# Fitting a nanobody to a strand and loop of superoxide reductase

How does a binder grip a surface where hydrophobic side chains sit among charged ones, and glycines offer little but backbone? That is the problem at this site on superoxide reductase from Methylomarinovum.

Target sequence: MKRRHFMTGAAALAAAGAVPPVLAAPPSPAGGVYYTQDLPGRWKGKEAGHVPRMEVLGRVGGLHIQVTTAHPMDGCRHYIVKHVVLDGKYRFLDEHVFDPEKDKVPVSEFNLGTYRGQIYLLSMCNLHDVWLATYRV

Starting nanobody: QVQLQESGGGLVQPGGSLRLSCIASGRTSSIDEMGWFRQVPGKERTFVSGINLNTGNPYYVNSVKGRFTISRDRAKNTVYLQMNSLKPEDTAVYYCAAYSEEEEKDYWGQGTQVTVSS

Every structure and effect here comes from a computer's assessment of a modelled interface, not from measurement. Numbering is sequential along each chain rather than by an antibody scheme, and all mutations are in the binder.

Initially, binder Glu33, Tyr59 and Asp106 hydrogen-bond to the backbone of the target's Arg59–Val60–Gly61 loop, while binder Phe37 and Tyr99 rest against it. The nanobody's CDR3 loop also forms salt bridges with target Arg116.

## 1. Ile31Leu + Pro58Thr

What happens with an isomeric side chain in CDR1 and threonine replacing a CDR2 proline?

Prediction: Binding is stronger, and this becomes the working design. Neither position contacts the target steadily, before or after, but the interface shifts. Binder Phe37 gains target His64, binder Phe47 gains target Leu57, and binder Tyr60's backbone hydrogen-bonds to target Gln66. Meanwhile Phe37 leaves target Gly61, and Tyr59 leaves target Gly58 and Arg59. Removing proline may let the neighbouring backbone settle differently, though this trial cannot separate the mutations.

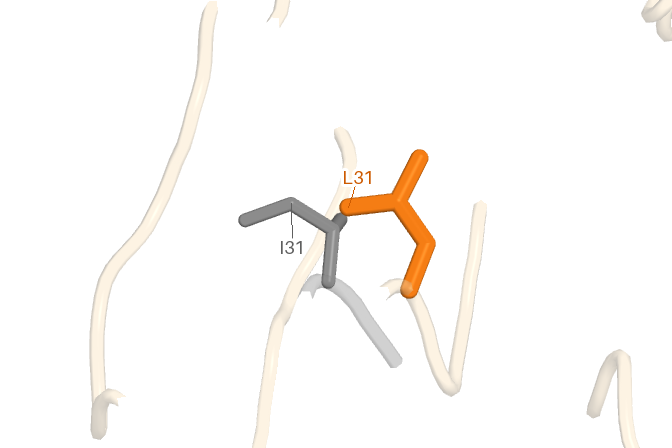
Ile31Leu, with no target residue near enough to draw; close-ups show old side chains gray, new ones orange and target residues blue. In every panel, a dashed line is a polar contact in that particular model; some don't hold up in repeat predictions, and the text doesn't count them.

## 2. Tyr59Phe + Ala98Ile

What if CDR2 sheds a hydroxyl while CDR3 gains bulk?

Prediction: Binding is much weaker. Tyr59 lies against target Glu55 and Leu57, whereas phenylalanine keeps only Leu57. Position 98 just grazes target Val60 either way. The missing hydroxyl or crowding within the binder could be responsible.

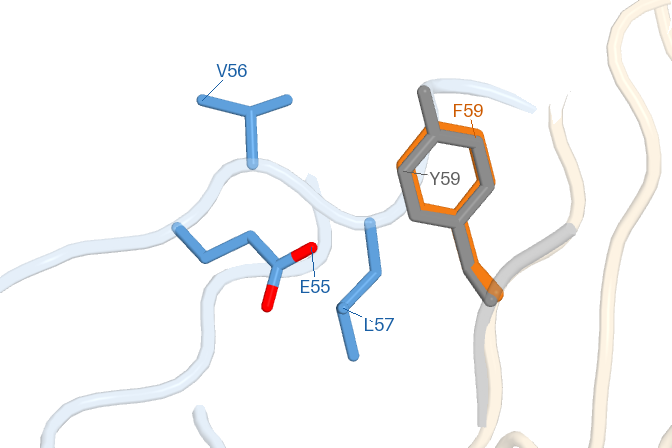
Tyr59Phe beside target Glu55, Val56 and Leu57.

## 3. Tyr99Val + Asp106Glu

How does CDR3 respond to one shorter side chain and one longer?

Prediction: Much weaker binding results, with no reliable placement of the nanobody. Tyr99 had covered target Arg59 and Val60, while Asp106 touched Val60 and bonded to target Gly61's backbone. Either mutation might disturb that fit.

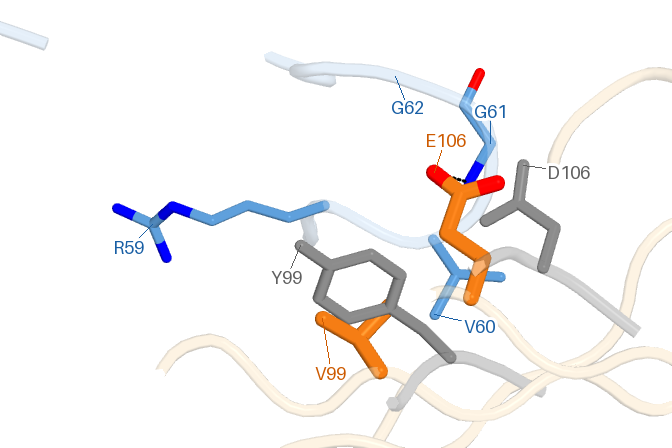
Tyr99Val + Asp106Glu near target Arg59 through Gly62.

## 4. Glu33Thr

What does a short, neutral side chain do at this CDR1 position?

Prediction: It makes binding far weaker. Glu33 lies along target Gly58 and Arg59 and hydrogen-bonds to the latter's backbone. Threonine probably cannot reach as far, although its complex is too uncertain to inspect.

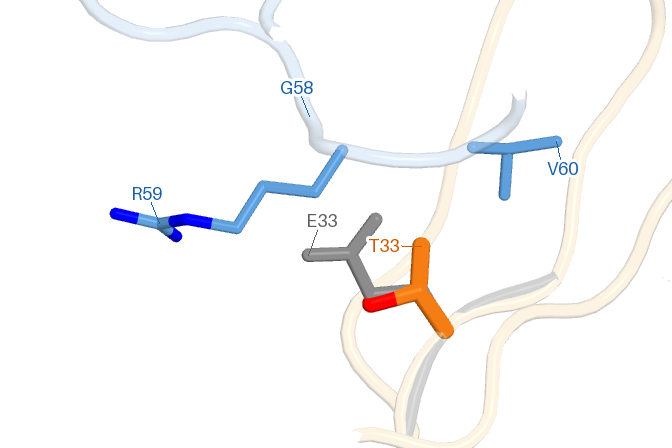
Glu33Thr overlaid on the earlier pose, with target Gly58, Arg59 and Val60.

## 5. Tyr59Arg

How does a positive charge compare with CDR2's aromatic ring?

Prediction: Binding is weaker. Arginine retains contact with target Glu55 and Leu57, adding a salt bridge to Glu55 and a hydrogen bond to target Val56's backbone. Binder Glu101 also pairs with target Arg116. However, Tyr60 loses its bond to target Gln66, and the new polar contacts may not repay that loss or the ring's.

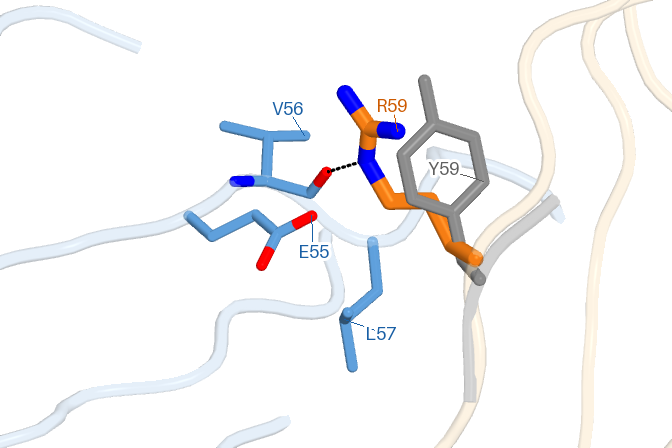
Tyr59Arg alongside target Glu55, Val56 and Leu57.

## 6. Glu33Phe

What if the CDR1 acid becomes aromatic?

Prediction: Binding becomes far weaker, and no dependable pose emerges. Phenylalanine's ring cannot reproduce glutamate's hydrogen bond to target Arg59's backbone, a likely reason.

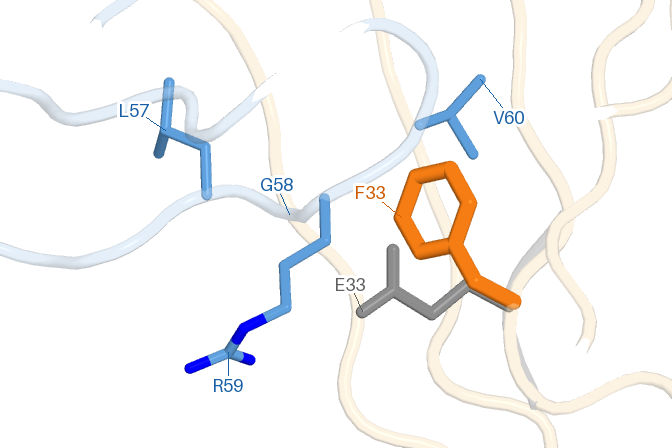
Glu33Phe superimposed on the earlier pose, beside target Leu57 through Val60.

## 7. Ala97Asp

What follows from placing a charge at the base of CDR3?

Prediction: Far weaker binding follows, leaving the pose unresolved. Ala97 sits against target Val60, so aspartate would presumably have to give up water beside a hydrophobic group that offers no compensation.

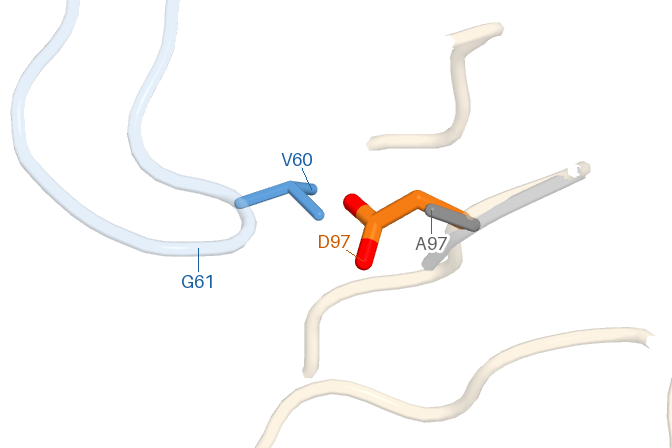
Ala97Asp overlaid on the earlier pose, near target Val60 and Gly61.

## 8. Tyr99Leu

How does an aliphatic side chain fare in place of this CDR3 ring?

Prediction: Leucine gives stronger binding and joins the working design. Both residues meet target Arg59 and Val60, so the contacts alone do not explain the gain. Leucine may fit more snugly against valine and the hydrocarbon stem of arginine.

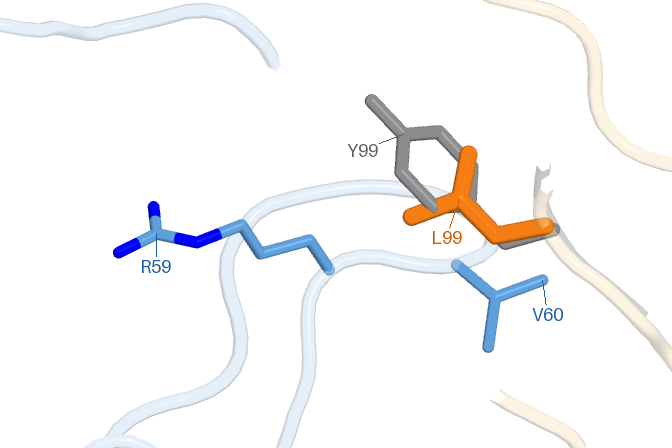
Tyr99Leu with target Arg59 and Val60.

## 9. Glu33Asp

Does shortening the CDR1 acid by one carbon matter?

Prediction: Binding is much weaker, without a trustworthy pose. Since the charge is preserved, glutamate's reach toward the backbone of target Arg59 appears to matter.

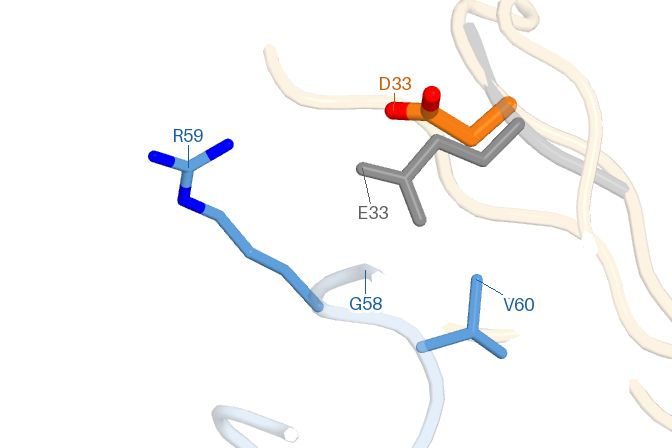
Glu33Asp near target Gly58, Arg59 and Val60.

## 10. Tyr59Glu + Leu99Phe

What comes of an acid in CDR2 and a ring in CDR3?

Prediction: The pair yields far weaker binding and an uncertain complex. Glu59 might be repelled by target Glu55, which tyrosine touched, while Phe99 may fit target Arg59 and Val60 less well than leucine. Their effects cannot be separated.

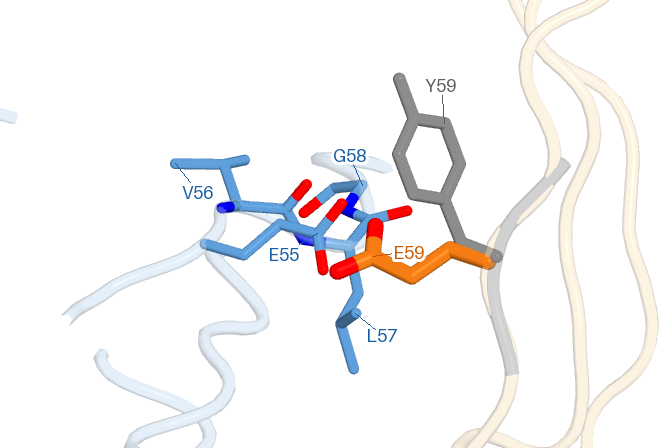
Tyr59Glu placed on the earlier pose, with target Glu55 through Gly58.

## 11. Leu31Ile

What happens when CDR1 regains its original isoleucine?

Prediction: Binding is about the same, and the working design keeps Leu31. Neither isomer holds a steady target contact, though Glu33 stops packing against target Arg59. This points to Pro58Thr as the likely source of trial 1's gain.

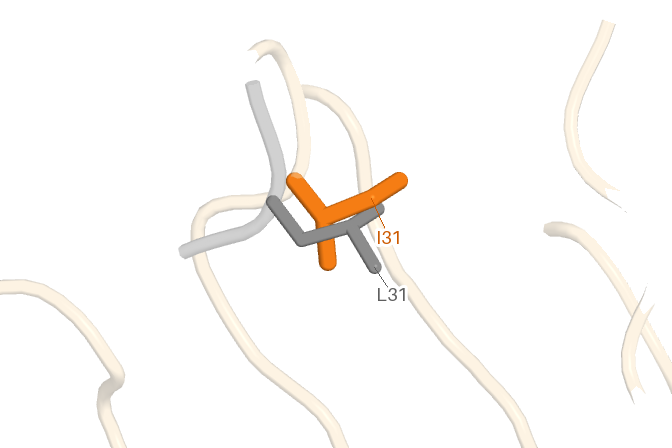
Leu31Ile, with no target residue close enough to show.

## 12. Glu33Gln + Asp106Trp

What if acids in CDR1 and CDR3 become an amide and a large ring?

Prediction: Binding is far weaker. The nanobody adopts a different pose, in which neither position has a steady partner and their bonds to the backbone of target Arg59 and Gly61 are gone. Either mutation could drive the move.

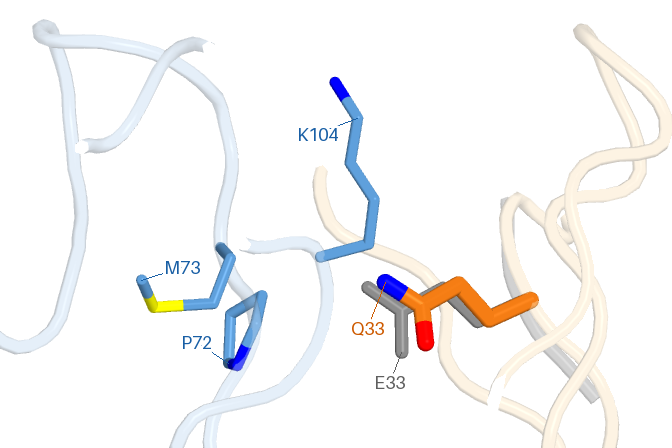
Glu33Gln with target Pro72, Met73 and Lys104, the earlier binder superimposed on the variant's pose.

## 13. Glu33Asp + Tyr59Asn

How does the shorter CDR1 acid combine with a small CDR2 amide?

Prediction: Together they give much weaker binding. Asp33 merely brushes target Val60, and Asn59 keeps target Leu57 but loses Glu55. Target Gln66 switches from binder Tyr60's backbone to Asn62's, which releases target Glu109, and binder Lys65 pairs with target Glu55. Given trial 9, Glu33Asp alone could explain the drop.

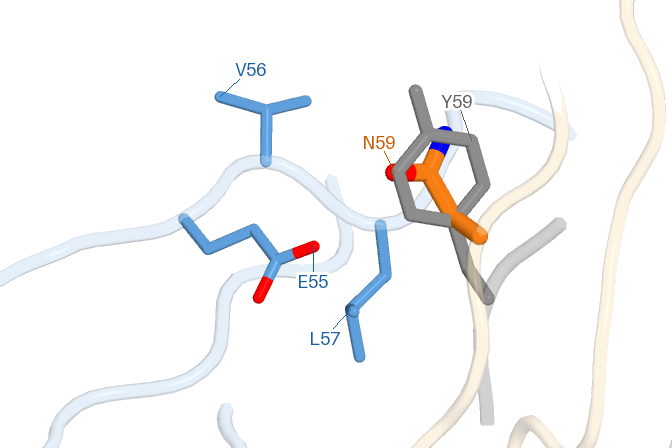
Tyr59Asn beside target Glu55, Val56 and Leu57.

## 14. Glu33Lys + Leu99Asn

What do a charge reversal in CDR1 and an amide in CDR3 bring?

Prediction: They bring far weaker binding, with no convincing pose. Both replaced residues touched target Arg59. Lysine might repel it, and asparagine offers it less nonpolar surface, but neither effect is isolated here.

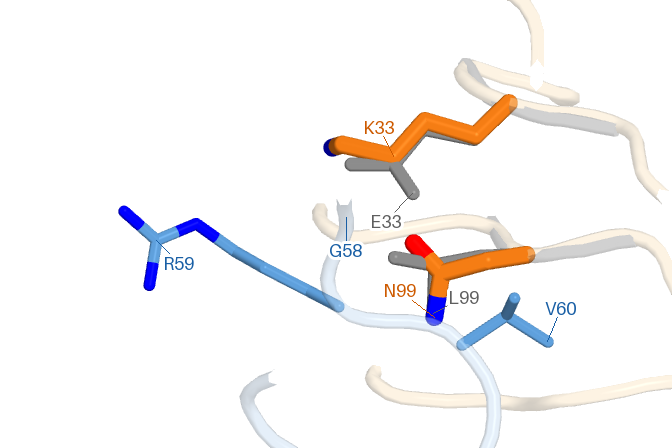
Glu33Lys + Leu99Asn overlaid on the earlier pose, with target Gly58, Arg59 and Val60.

## 15. Asp106Thr

How does a hydroxyl compare with this CDR3 carboxylate?

Prediction: Binding is essentially unchanged, so Asp106 stays. Threonine preserves the hydrogen bond to target Gly61's backbone and leans on Gly61 instead of Val60. Glu33 trades packing against target Arg59 for a bond to Val60's backbone, and Tyr59 loses target Glu55. At position 106, hydrogen bonding may count for more than charge.

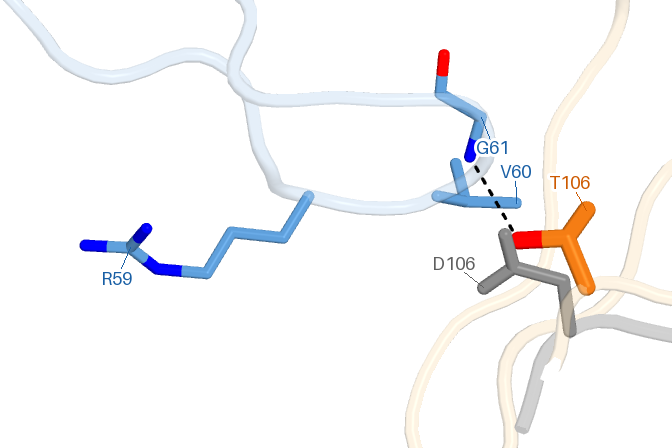
Asp106Thr near target Arg59, Val60 and Gly61.

## 16. Tyr59Leu + Asp106Glu

What about leucine in CDR2 with a longer acid in CDR3?

Prediction: Binding comes out much weaker, and the nanobody's position is uncertain. Leucine may not span target Glu55 and Leu57 as tyrosine does, or glutamate may overshoot target Gly61. Asp106Glu also appears in trial 3, but neither trial tests it alone.

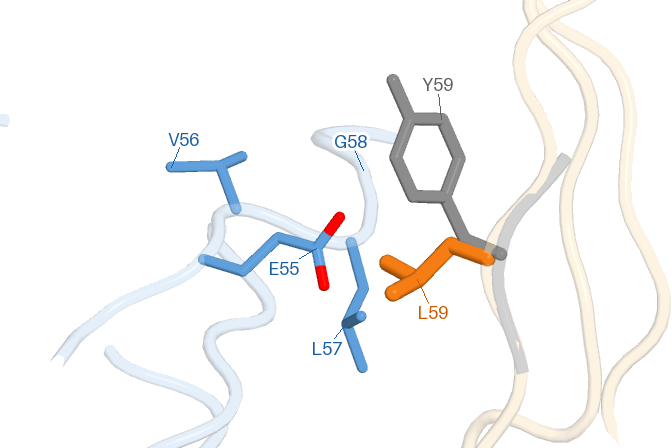
Tyr59Leu superimposed on the earlier pose, with target Glu55 through Gly58.

## 17. Leu99Asn

What does a polar side chain of similar size do here in CDR3?

Prediction: Asparagine makes binding far weaker, despite still touching target Arg59 and Val60. Tyr59 loses target Glu55, Tyr60 loses target Gln66, and binder Asn62's backbone switches from target Glu109 to Gln66. An amide probably suits this nonpolar contact less than leucine or tyrosine's ring does.

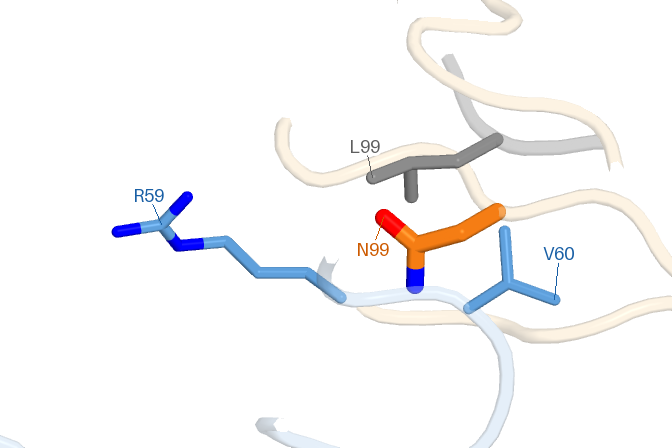
Leu99Asn beside target Arg59 and Val60.

## 18. Ala98Phe + Leu99Tyr

How do adjacent aromatic rings fare in CDR3?

Prediction: Binding is much weaker. Phe98, like alanine, only skims target Val60, while Tyr99 keeps Val60 but loses target Arg59. Trial 8 already favors leucine, and the larger gap here suggests that bulk at 98 adds a cost.

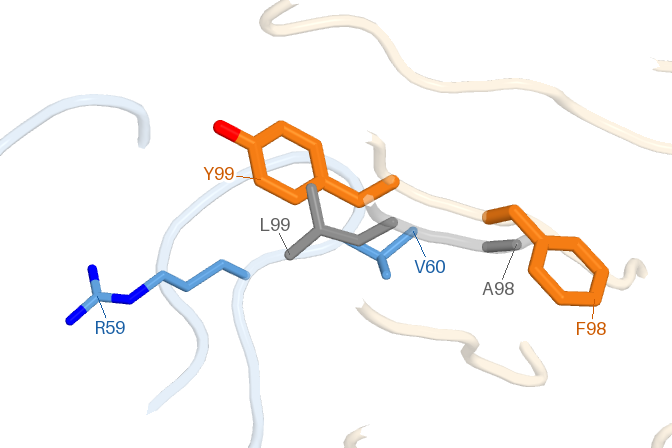
Ala98Phe + Leu99Tyr with target Arg59 and Val60.

## What the target wants

The best design carries Ile31Leu + Pro58Thr + Tyr99Leu. Its interface is modelled with confidence, and its predicted binding is far stronger than the starting nanobody's.

Final sequence: QVQLQESGGGLVQPGGSLRLSCIASGRTSSLDEMGWFRQVPGKERTFVSGINLNTGNTYYVNSVKGRFTISRDRAKNTVYLQMNSLKPEDTAVYYCAALSEEEEKDYWGQGTQVTVSS

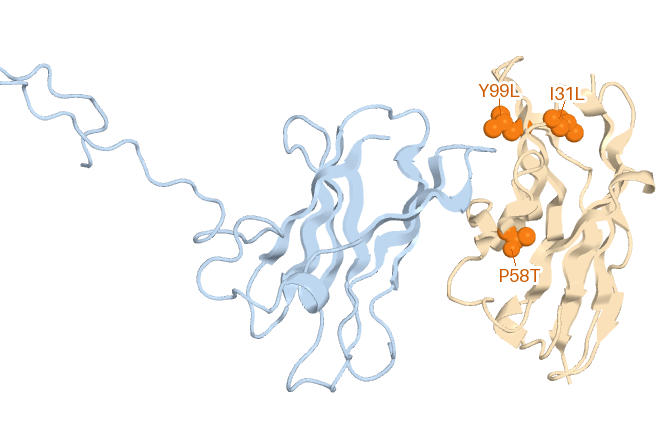
The final complex, with the target pale blue, the binder pale orange and the mutated side chains as orange spheres.

At the target loop, the predictions favor glutamate at binder position 33, long enough to reach the backbone, and nonpolar leucine at 99 against target Arg59 and Val60. Position 106 accepts a short hydrogen-bonding partner for target Gly61, either aspartate or threonine.

Along the strands, they favor binder Tyr59 over target Glu55 and Leu57, probably helped by threonine at 58. The framework completes the modelled interface: Phe37 and Phe47 meet target His64, and the backbones of Tyr60 and Asn62 bond to target Gln66 and Glu109.

The predictions argue against shorter or aromatic residues at binder position 33, arginine at 59, aspartate at 97 and asparagine at 99. Bulk at 98 and larger residues at 106 also look unfavorable, though that evidence comes only from paired mutations.